User: My target is an SRPBCC domain-containing protein from Ignavibacteriota: MYSINFCFDVSAGIDNVFQAISTASGLSRWWTPDVTIVPEVGSCAFINFGNRYQNTMHITECKSPRSFGWICVEGHEEWINTRFSFLLKALSQKETEVRFCQSNWKENSDFLARCSFHWGHYMISLKSYCETGVGSPFVE

My starting minibinder has 84 residues: MSDFFDDGDRRELEERFRQALRKARRAFDRYRRNGSRDDLRKVFRYLRRLMRLSPGDQRLQEVFLAFFREVVEARERARARRRR

Predicted complex (target, then binder):
């Protein structure tokens, strides 16, 4: 099993970062504009990248403001059963450590490598959104 | 919500939700019988539609979430049996 990992600091308070990763208004500003989410354990999110990539997530972790996570239950074949997690740690009132992981990949595939590159972009997008109010979400 | 949204429009949306739910439950029953991945994909497509048909209606959203949990739980039990 393989994983994609990022660890970085964001110059924003932990509650603001948690809102950015757990709400439609946040996710749509840094990741993809086509998001529907009910942010509670046992609930779902629909995460779409245009018409071509449509994913359904089962929310398995939602502990404000420290952790948020889900499992892909339908969507891209290589994403199915992968676990997404955000772990947040307050470094101060104005700075948060973010740990992102997408784990349980069955193969160290070309698609995994491409997703790693795209996640690098979206982690920078999340940081920029939290710090300046401007992200760089998916555009068709 | 608009103040002009009448009871007829709400009843129509609720009827469309109930129709989609019936179709989703039929696909889910087939999935539970035969383990068909195609039927499970249909269930998730209907779940996406149910979510869209329930905005601002807490009762319908609770019905949707209860069914979603039922689907996910059955999927997990099937995965656990295969891992044995």

Where does it sit?

Reply: Binder helices 2 and 3 lie across a surface made mostly of strands, including target Val38, Cys44, Phe46, His58, Val73 and Asn81. All structures and outcomes here are computed predictions, not measurements. Substitutions are always in the binder, and each variant is compared with the parent sequence, the best design so far.

User: Is Arg69Tyr + Arg75Met worth trying? In helix 3, Arg69 touches target Gly42, while Arg75 touches target Val73 and hydrogen-bonds to target Asn81.

Reply: Probably not; binding is predicted to fall sharply. No reliable bound arrangement emerges, so contacts cannot show which substitution is responsible.

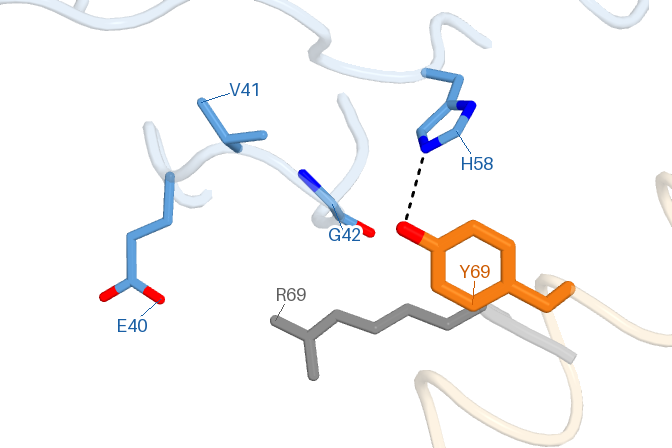
Arg69Tyr near target Gly42 and His58, with the old side chain gray, the new one orange and target residues blue. Each close-up shows one of several predicted models, with close polar atoms joined by dashes; the description keeps to bonds found in a majority of the models.

User: Would Phe68Asn + Arg75His make the complex more or less stable? Phe68, also in helix 3, rests against target Ser43, Cys44 and His58.

Reply: Much less stable, by prediction, and the binder's placement becomes uncertain. Small, polar asparagine may leave that patch uncovered, though His75 could contribute too.

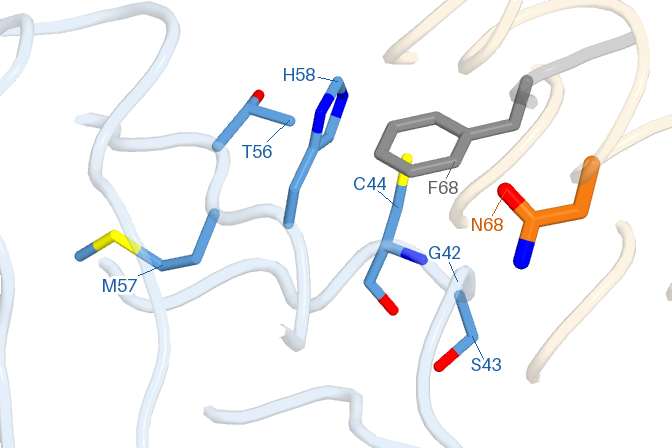
Phe68Asn beside target Ser43, Cys44 and His58.

User: I might order Arg48Lys + Gln61Arg. Arg48 in helix 2 touches target Phe46 and hydrogen-bonds to target Asn48; Gln61 in helix 3 has no lasting contact. Better or worse?

Reply: Worse; predicted binding drops. Lys48 keeps target Phe46 and trades the hydrogen bond for a salt bridge with target Asp34, while Arg61 reaches target Val38. These contacts don't explain the decline.

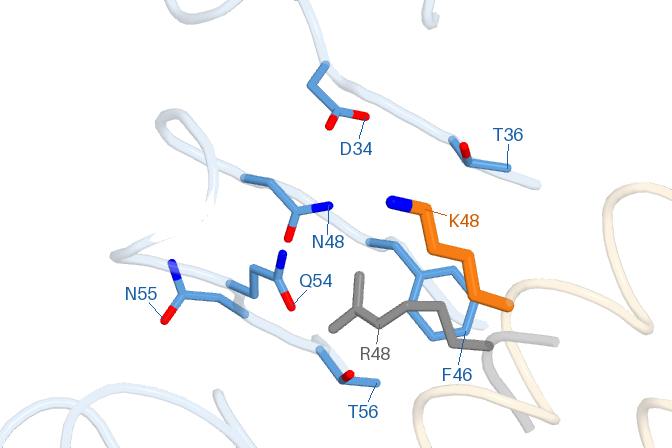
Arg48Lys among target Asp34, Phe46 and Asn48.

User: Is Phe68Tyr worthwhile, on the patch at target Ser43, Cys44 and His58?

Reply: Not for binding; little change is expected. Tyrosine keeps those contacts and adds a hydrogen bond to target His58, suggesting that the ring matters more than the hydroxyl. Phe68 stays.

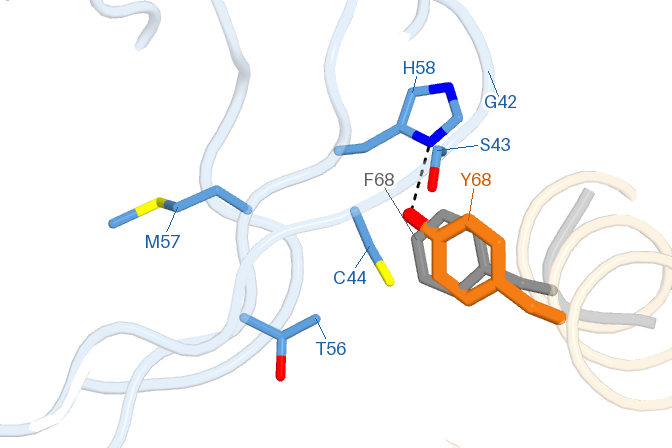
Phe68Tyr beside target Ser43, Cys44 and His58.

User: How stable would the complex be with Arg48Val + Arg75Phe, replacing the arginines that hydrogen-bond to target Asn48 and Asn81?

Reply: Far less stable in the prediction, with no dependable placement. Neither new side chain can hydrogen-bond, which may matter, but their effects can't be separated.

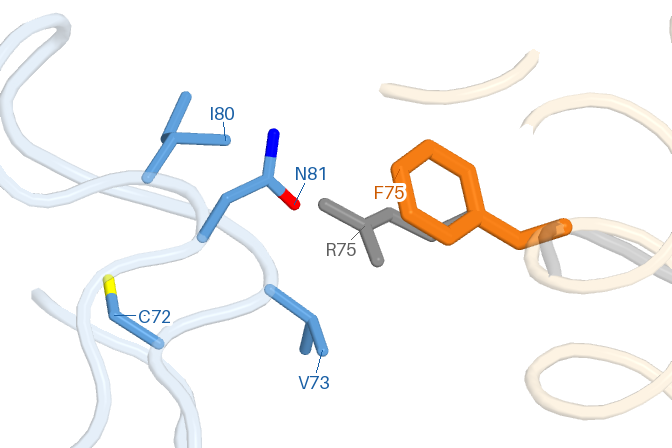
Arg75Phe, overlaid on the parent sequence's pose, near target Val73 and Asn81.

User: Does Leu47Ala + Arg48Lys bind better or worse? Leu47 in helix 2 only grazes target Phe46, which Arg48 lies against.

Reply: Better; predicted binding improves, and this becomes the parent sequence. Ala47 still grazes target Phe46 and Lys48 rests on it. Binder Arg41 gains a salt bridge with target Glu74, and binder Phe68 reaches target Thr56. Since Lys48 also appears in a losing variant, the smaller Ala47 may be helping the helix settle, but neither is tested alone.

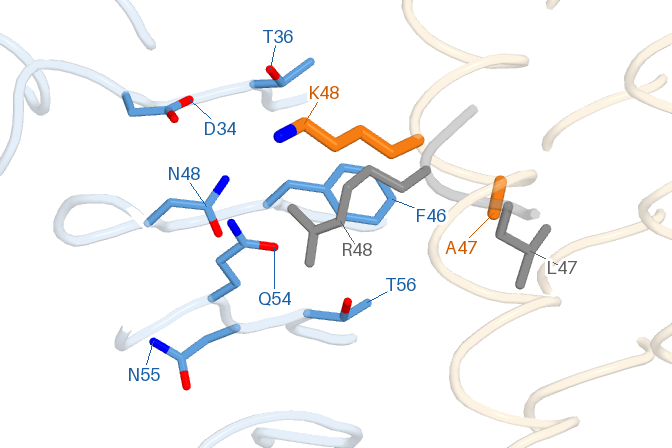
Leu47Ala + Arg48Lys near target Phe46, Asn48 and Thr56.

User: Is Arg37His + Val72Ala worth it? Arg37 in helix 2 forms a salt bridge with target Glu74, and Val72 in helix 3 touches target His58.

Reply: Probably not; a large loss of binding is predicted, with no trustworthy arrangement. Mostly neutral histidine would weaken the charge pairing and alanine offers less packing surface, so either could be responsible.

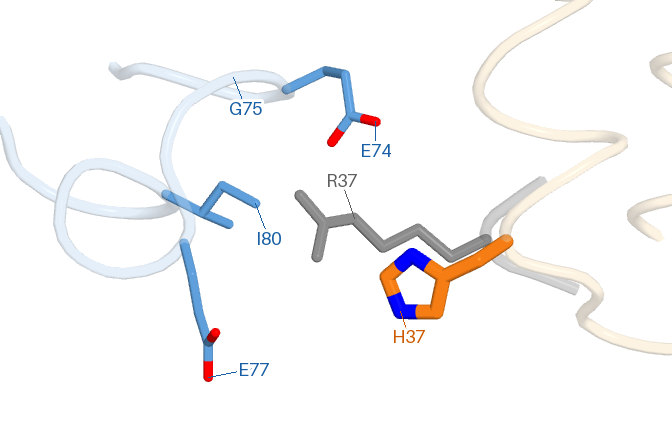
Arg37His, overlaid on the parent sequence's pose, near target Glu74 and Glu77.

User: What would Arg75Trp do to the complex's stability? Arg75 now touches target Val73 and hydrogen-bonds to its backbone and to target Asn81.

Reply: The modelled complex is more stable, so Trp75 is kept. It retains the packing and backbone bond at target Val73, and lies against target Asn81 instead of bonding to it. The indole probably suits this spot by combining a broad face with a hydrogen-bond donor.

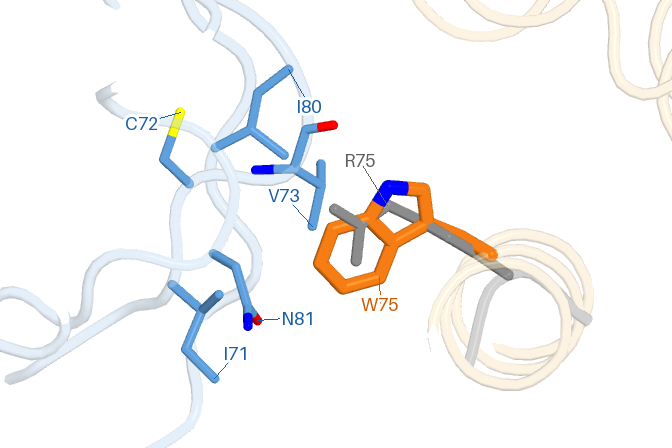
Arg75Trp beside target Ile71, Val73 and Asn81.

User: Should I order Met51Leu + Gln58Arg? Met51 in helix 2 touches target Thr36, Ile37, Val38, Cys44 and Phe46; Gln58 in helix 3 has no consistent partner.

Reply: Yes; predicted binding improves, and both carry forward. Leu51 keeps all but target Ile37, and Arg58 forms a salt bridge with target Glu40. The gain could come from that charge pair, the less flexible leucine, or both.

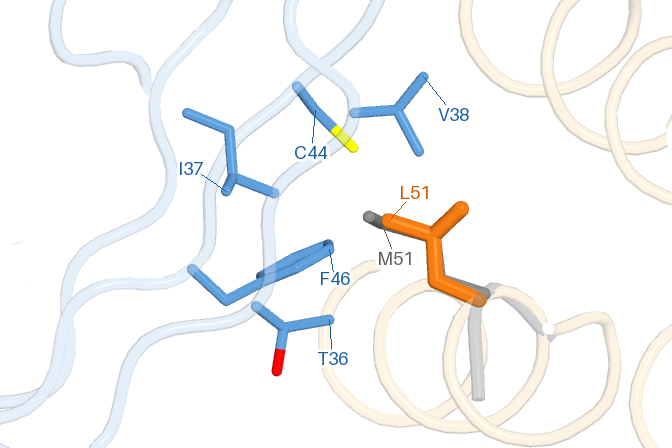
Met51Leu against target Thr36, Val38 and Phe46.

User: I'm thinking about Phe44Leu + Arg69Gly. Phe44 in helix 2 covers target Thr56, Val73 and Glu74, while Arg69 now has no regular contact. Worth it?

Reply: Probably, yes. A gain in binding is predicted, and both join the parent sequence. Leu44 keeps target Thr56 and Glu74, and binder Trp75 reaches target Ile71, although binder Arg52 loses a salt bridge with target Asp34. The smaller leucine may let the helices shift, but Gly69 could also play a part.

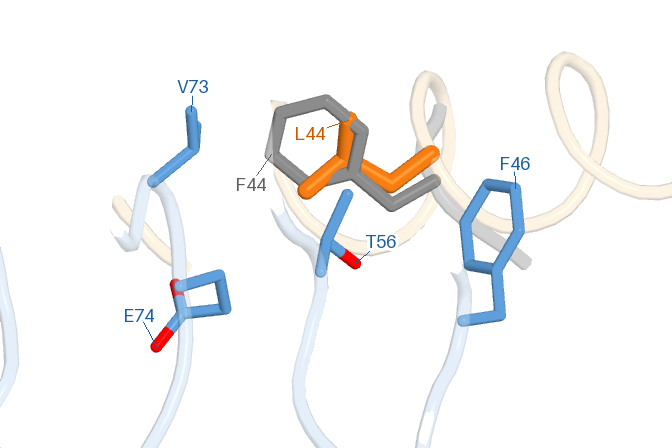
Phe44Leu near target Thr56, Val73 and Glu74.

User: With Ala47Phe + Leu51Phe, is the complex more or less stable? Ala47 skims target Phe46, and Leu51 sits on target Val38 and Phe46.

Reply: Less stable, as computed. Phe47 settles on target Phe46, while Phe51 leaves it and touches target Thr36 and Val38. Binder Arg52 loses its hydrogen bond to target Thr36, and binder Phe64 loses target Cys44. Two added rings may crowd this region.

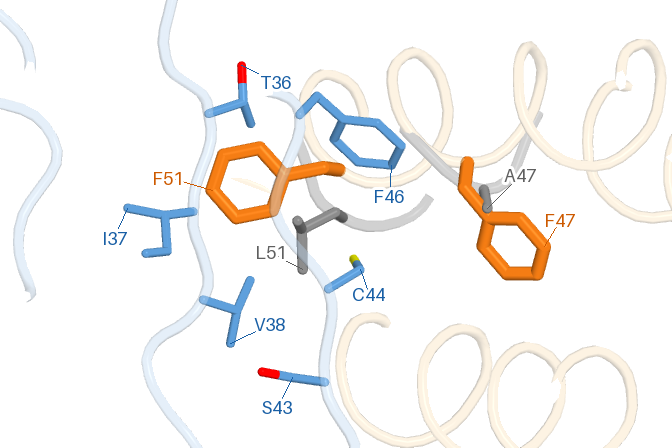
Ala47Phe + Leu51Phe near target Thr36, Val38 and Phe46.

User: Does Val72Ile, at the contact with target His58, bind better or worse?

Reply: Neither; predicted binding is about the same. Isoleucine touches the same histidine, so its extra carbon apparently adds little. Val72 stays.

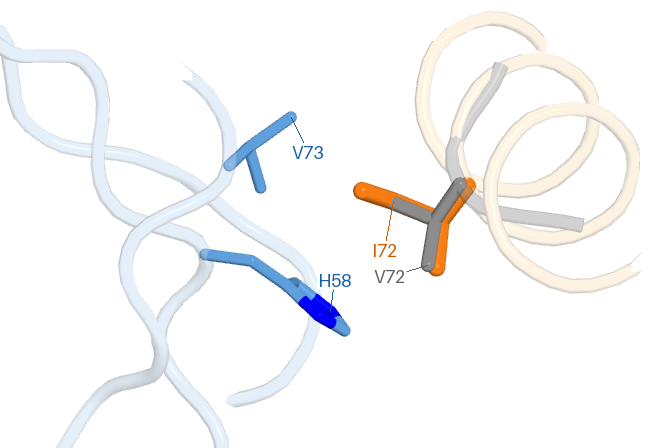
Val72Ile beside target His58 and Val73.

User: Is Arg41Gly + Arg79Leu worth making? Arg41 in helix 2 pairs with target Glu74; Arg79 in helix 3 touches target Asn81, near the like charge of target Lys106.

Reply: Not for binding; no real change is expected, and neither is kept. Gly41 loses the salt bridge, while Leu79 still touches target Asn81 without the repulsion. The effects may cancel, or both may be small.

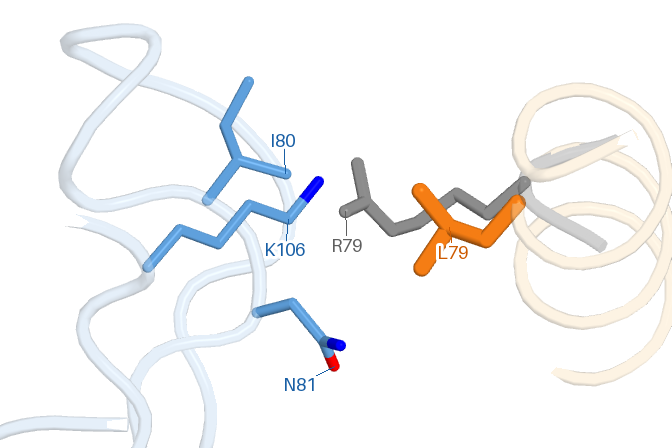
Arg79Leu near target Asn81 and Lys106.

User: Would Ser2Arg + Arg83Ala alter the complex's stability? Ser2 in helix 1 has no lasting contact, and Arg83 in helix 3 just brushes target Asn81.

Reply: It is predicted to be about equally stable, so the parent sequence stands. Neither new residue engages the target, which likely explains it.

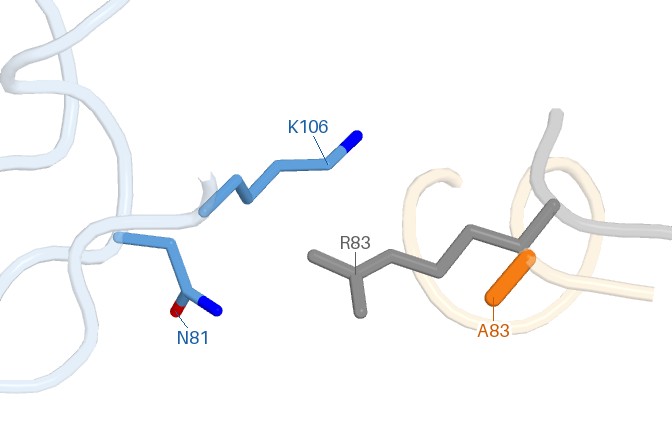
Arg83Ala near target Asn81 and Lys106.

User: Would Asn34Thr bind better or worse? Asn34 in helix 1 has no regular target partner.

Reply: About the same, by prediction, and it isn't adopted. Thr34 also stays off the target. Binder Arg37 stops packing against target Glu74, at no apparent cost.

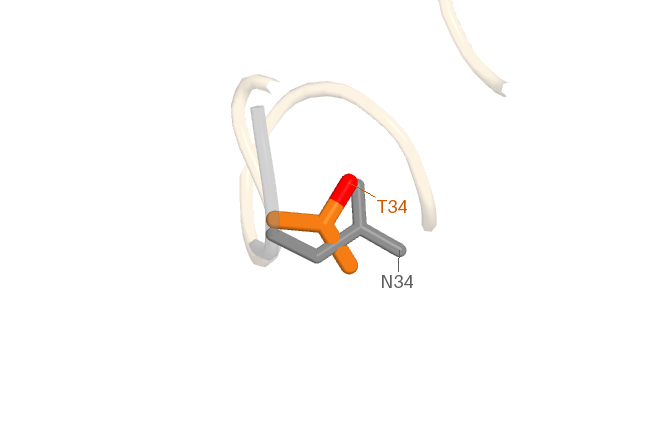
Asn34Thr, with no target residue close enough to draw.

User: Is Leu51Phe + Val72Ala worth a try? Leu51 meets target Val38 and Phe46, and Val72 meets target His58.

Reply: Probably not; binding is predicted to fall steeply. Phe51 again trades target Phe46 for Thr36, while Ala72 still touches target His58. Binder Arg52, Arg58 and Trp75 lose their polar links to target Thr36, Glu40 and the Val73 backbone, respectively. Adding bulk at one spot and removing it at another may tilt the binder.

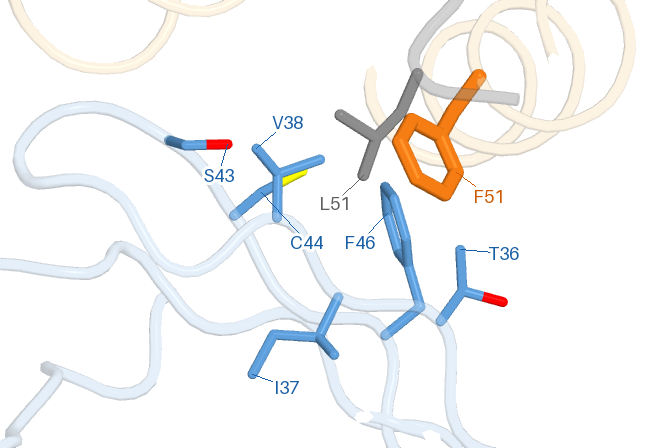
Leu51Phe near target Thr36, Val38 and Phe46.

User: Which design comes out best overall?

Reply: The one carrying Phe44Leu + Leu47Ala + Arg48Lys + Met51Leu + Gln58Arg + Arg69Gly + Arg75Trp, predicted to bind far better than the start: MSDFFDDGDRRELEERFRQALRKARRAFDRYRRNGSRDDLRKVLRYAKRLLRLSPGDRRLQEVFLAFFGEVVEAWERARARRRR

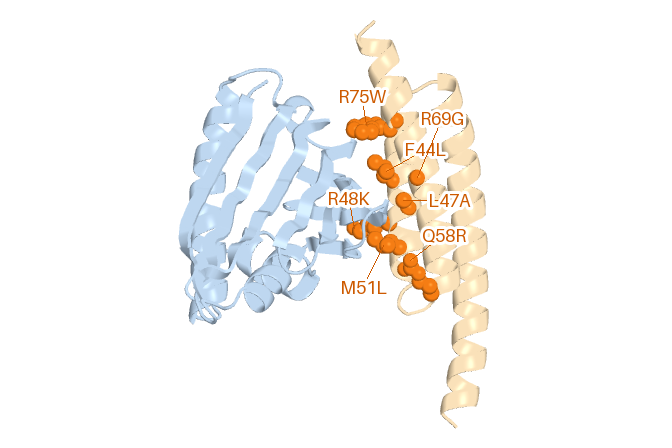
The final complex, with the target pale blue, the binder pale orange and side chains that differ from the start as orange spheres.

User: So what does this target want from a binder?

Reply: The predictions favor medium-sized hydrophobic side chains on helix 2: Leu44 on target Thr56 and Glu74, and Leu51 on target Val38 and Phe46, alongside a small Ala47 and a long Lys48. On helix 3 they favor phenylalanine or tyrosine at 68 and valine or isoleucine at 72, both against target His58. Tryptophan at 75, packing on target Ile71, Val73 and Asn81 and bonding to the Val73 backbone, is the only gain traced to a single substitution.

Around this core, binder Arg37 pairs with target Glu74 and Glu77, and binder Arg58 with target Glu40, while binder Arg41 appears more replaceable. The predictions discourage phenylalanine at binder positions 47 and 51, asparagine at 68, alanine at 72, and methionine, histidine or phenylalanine at 75, although each appears only alongside another substitution.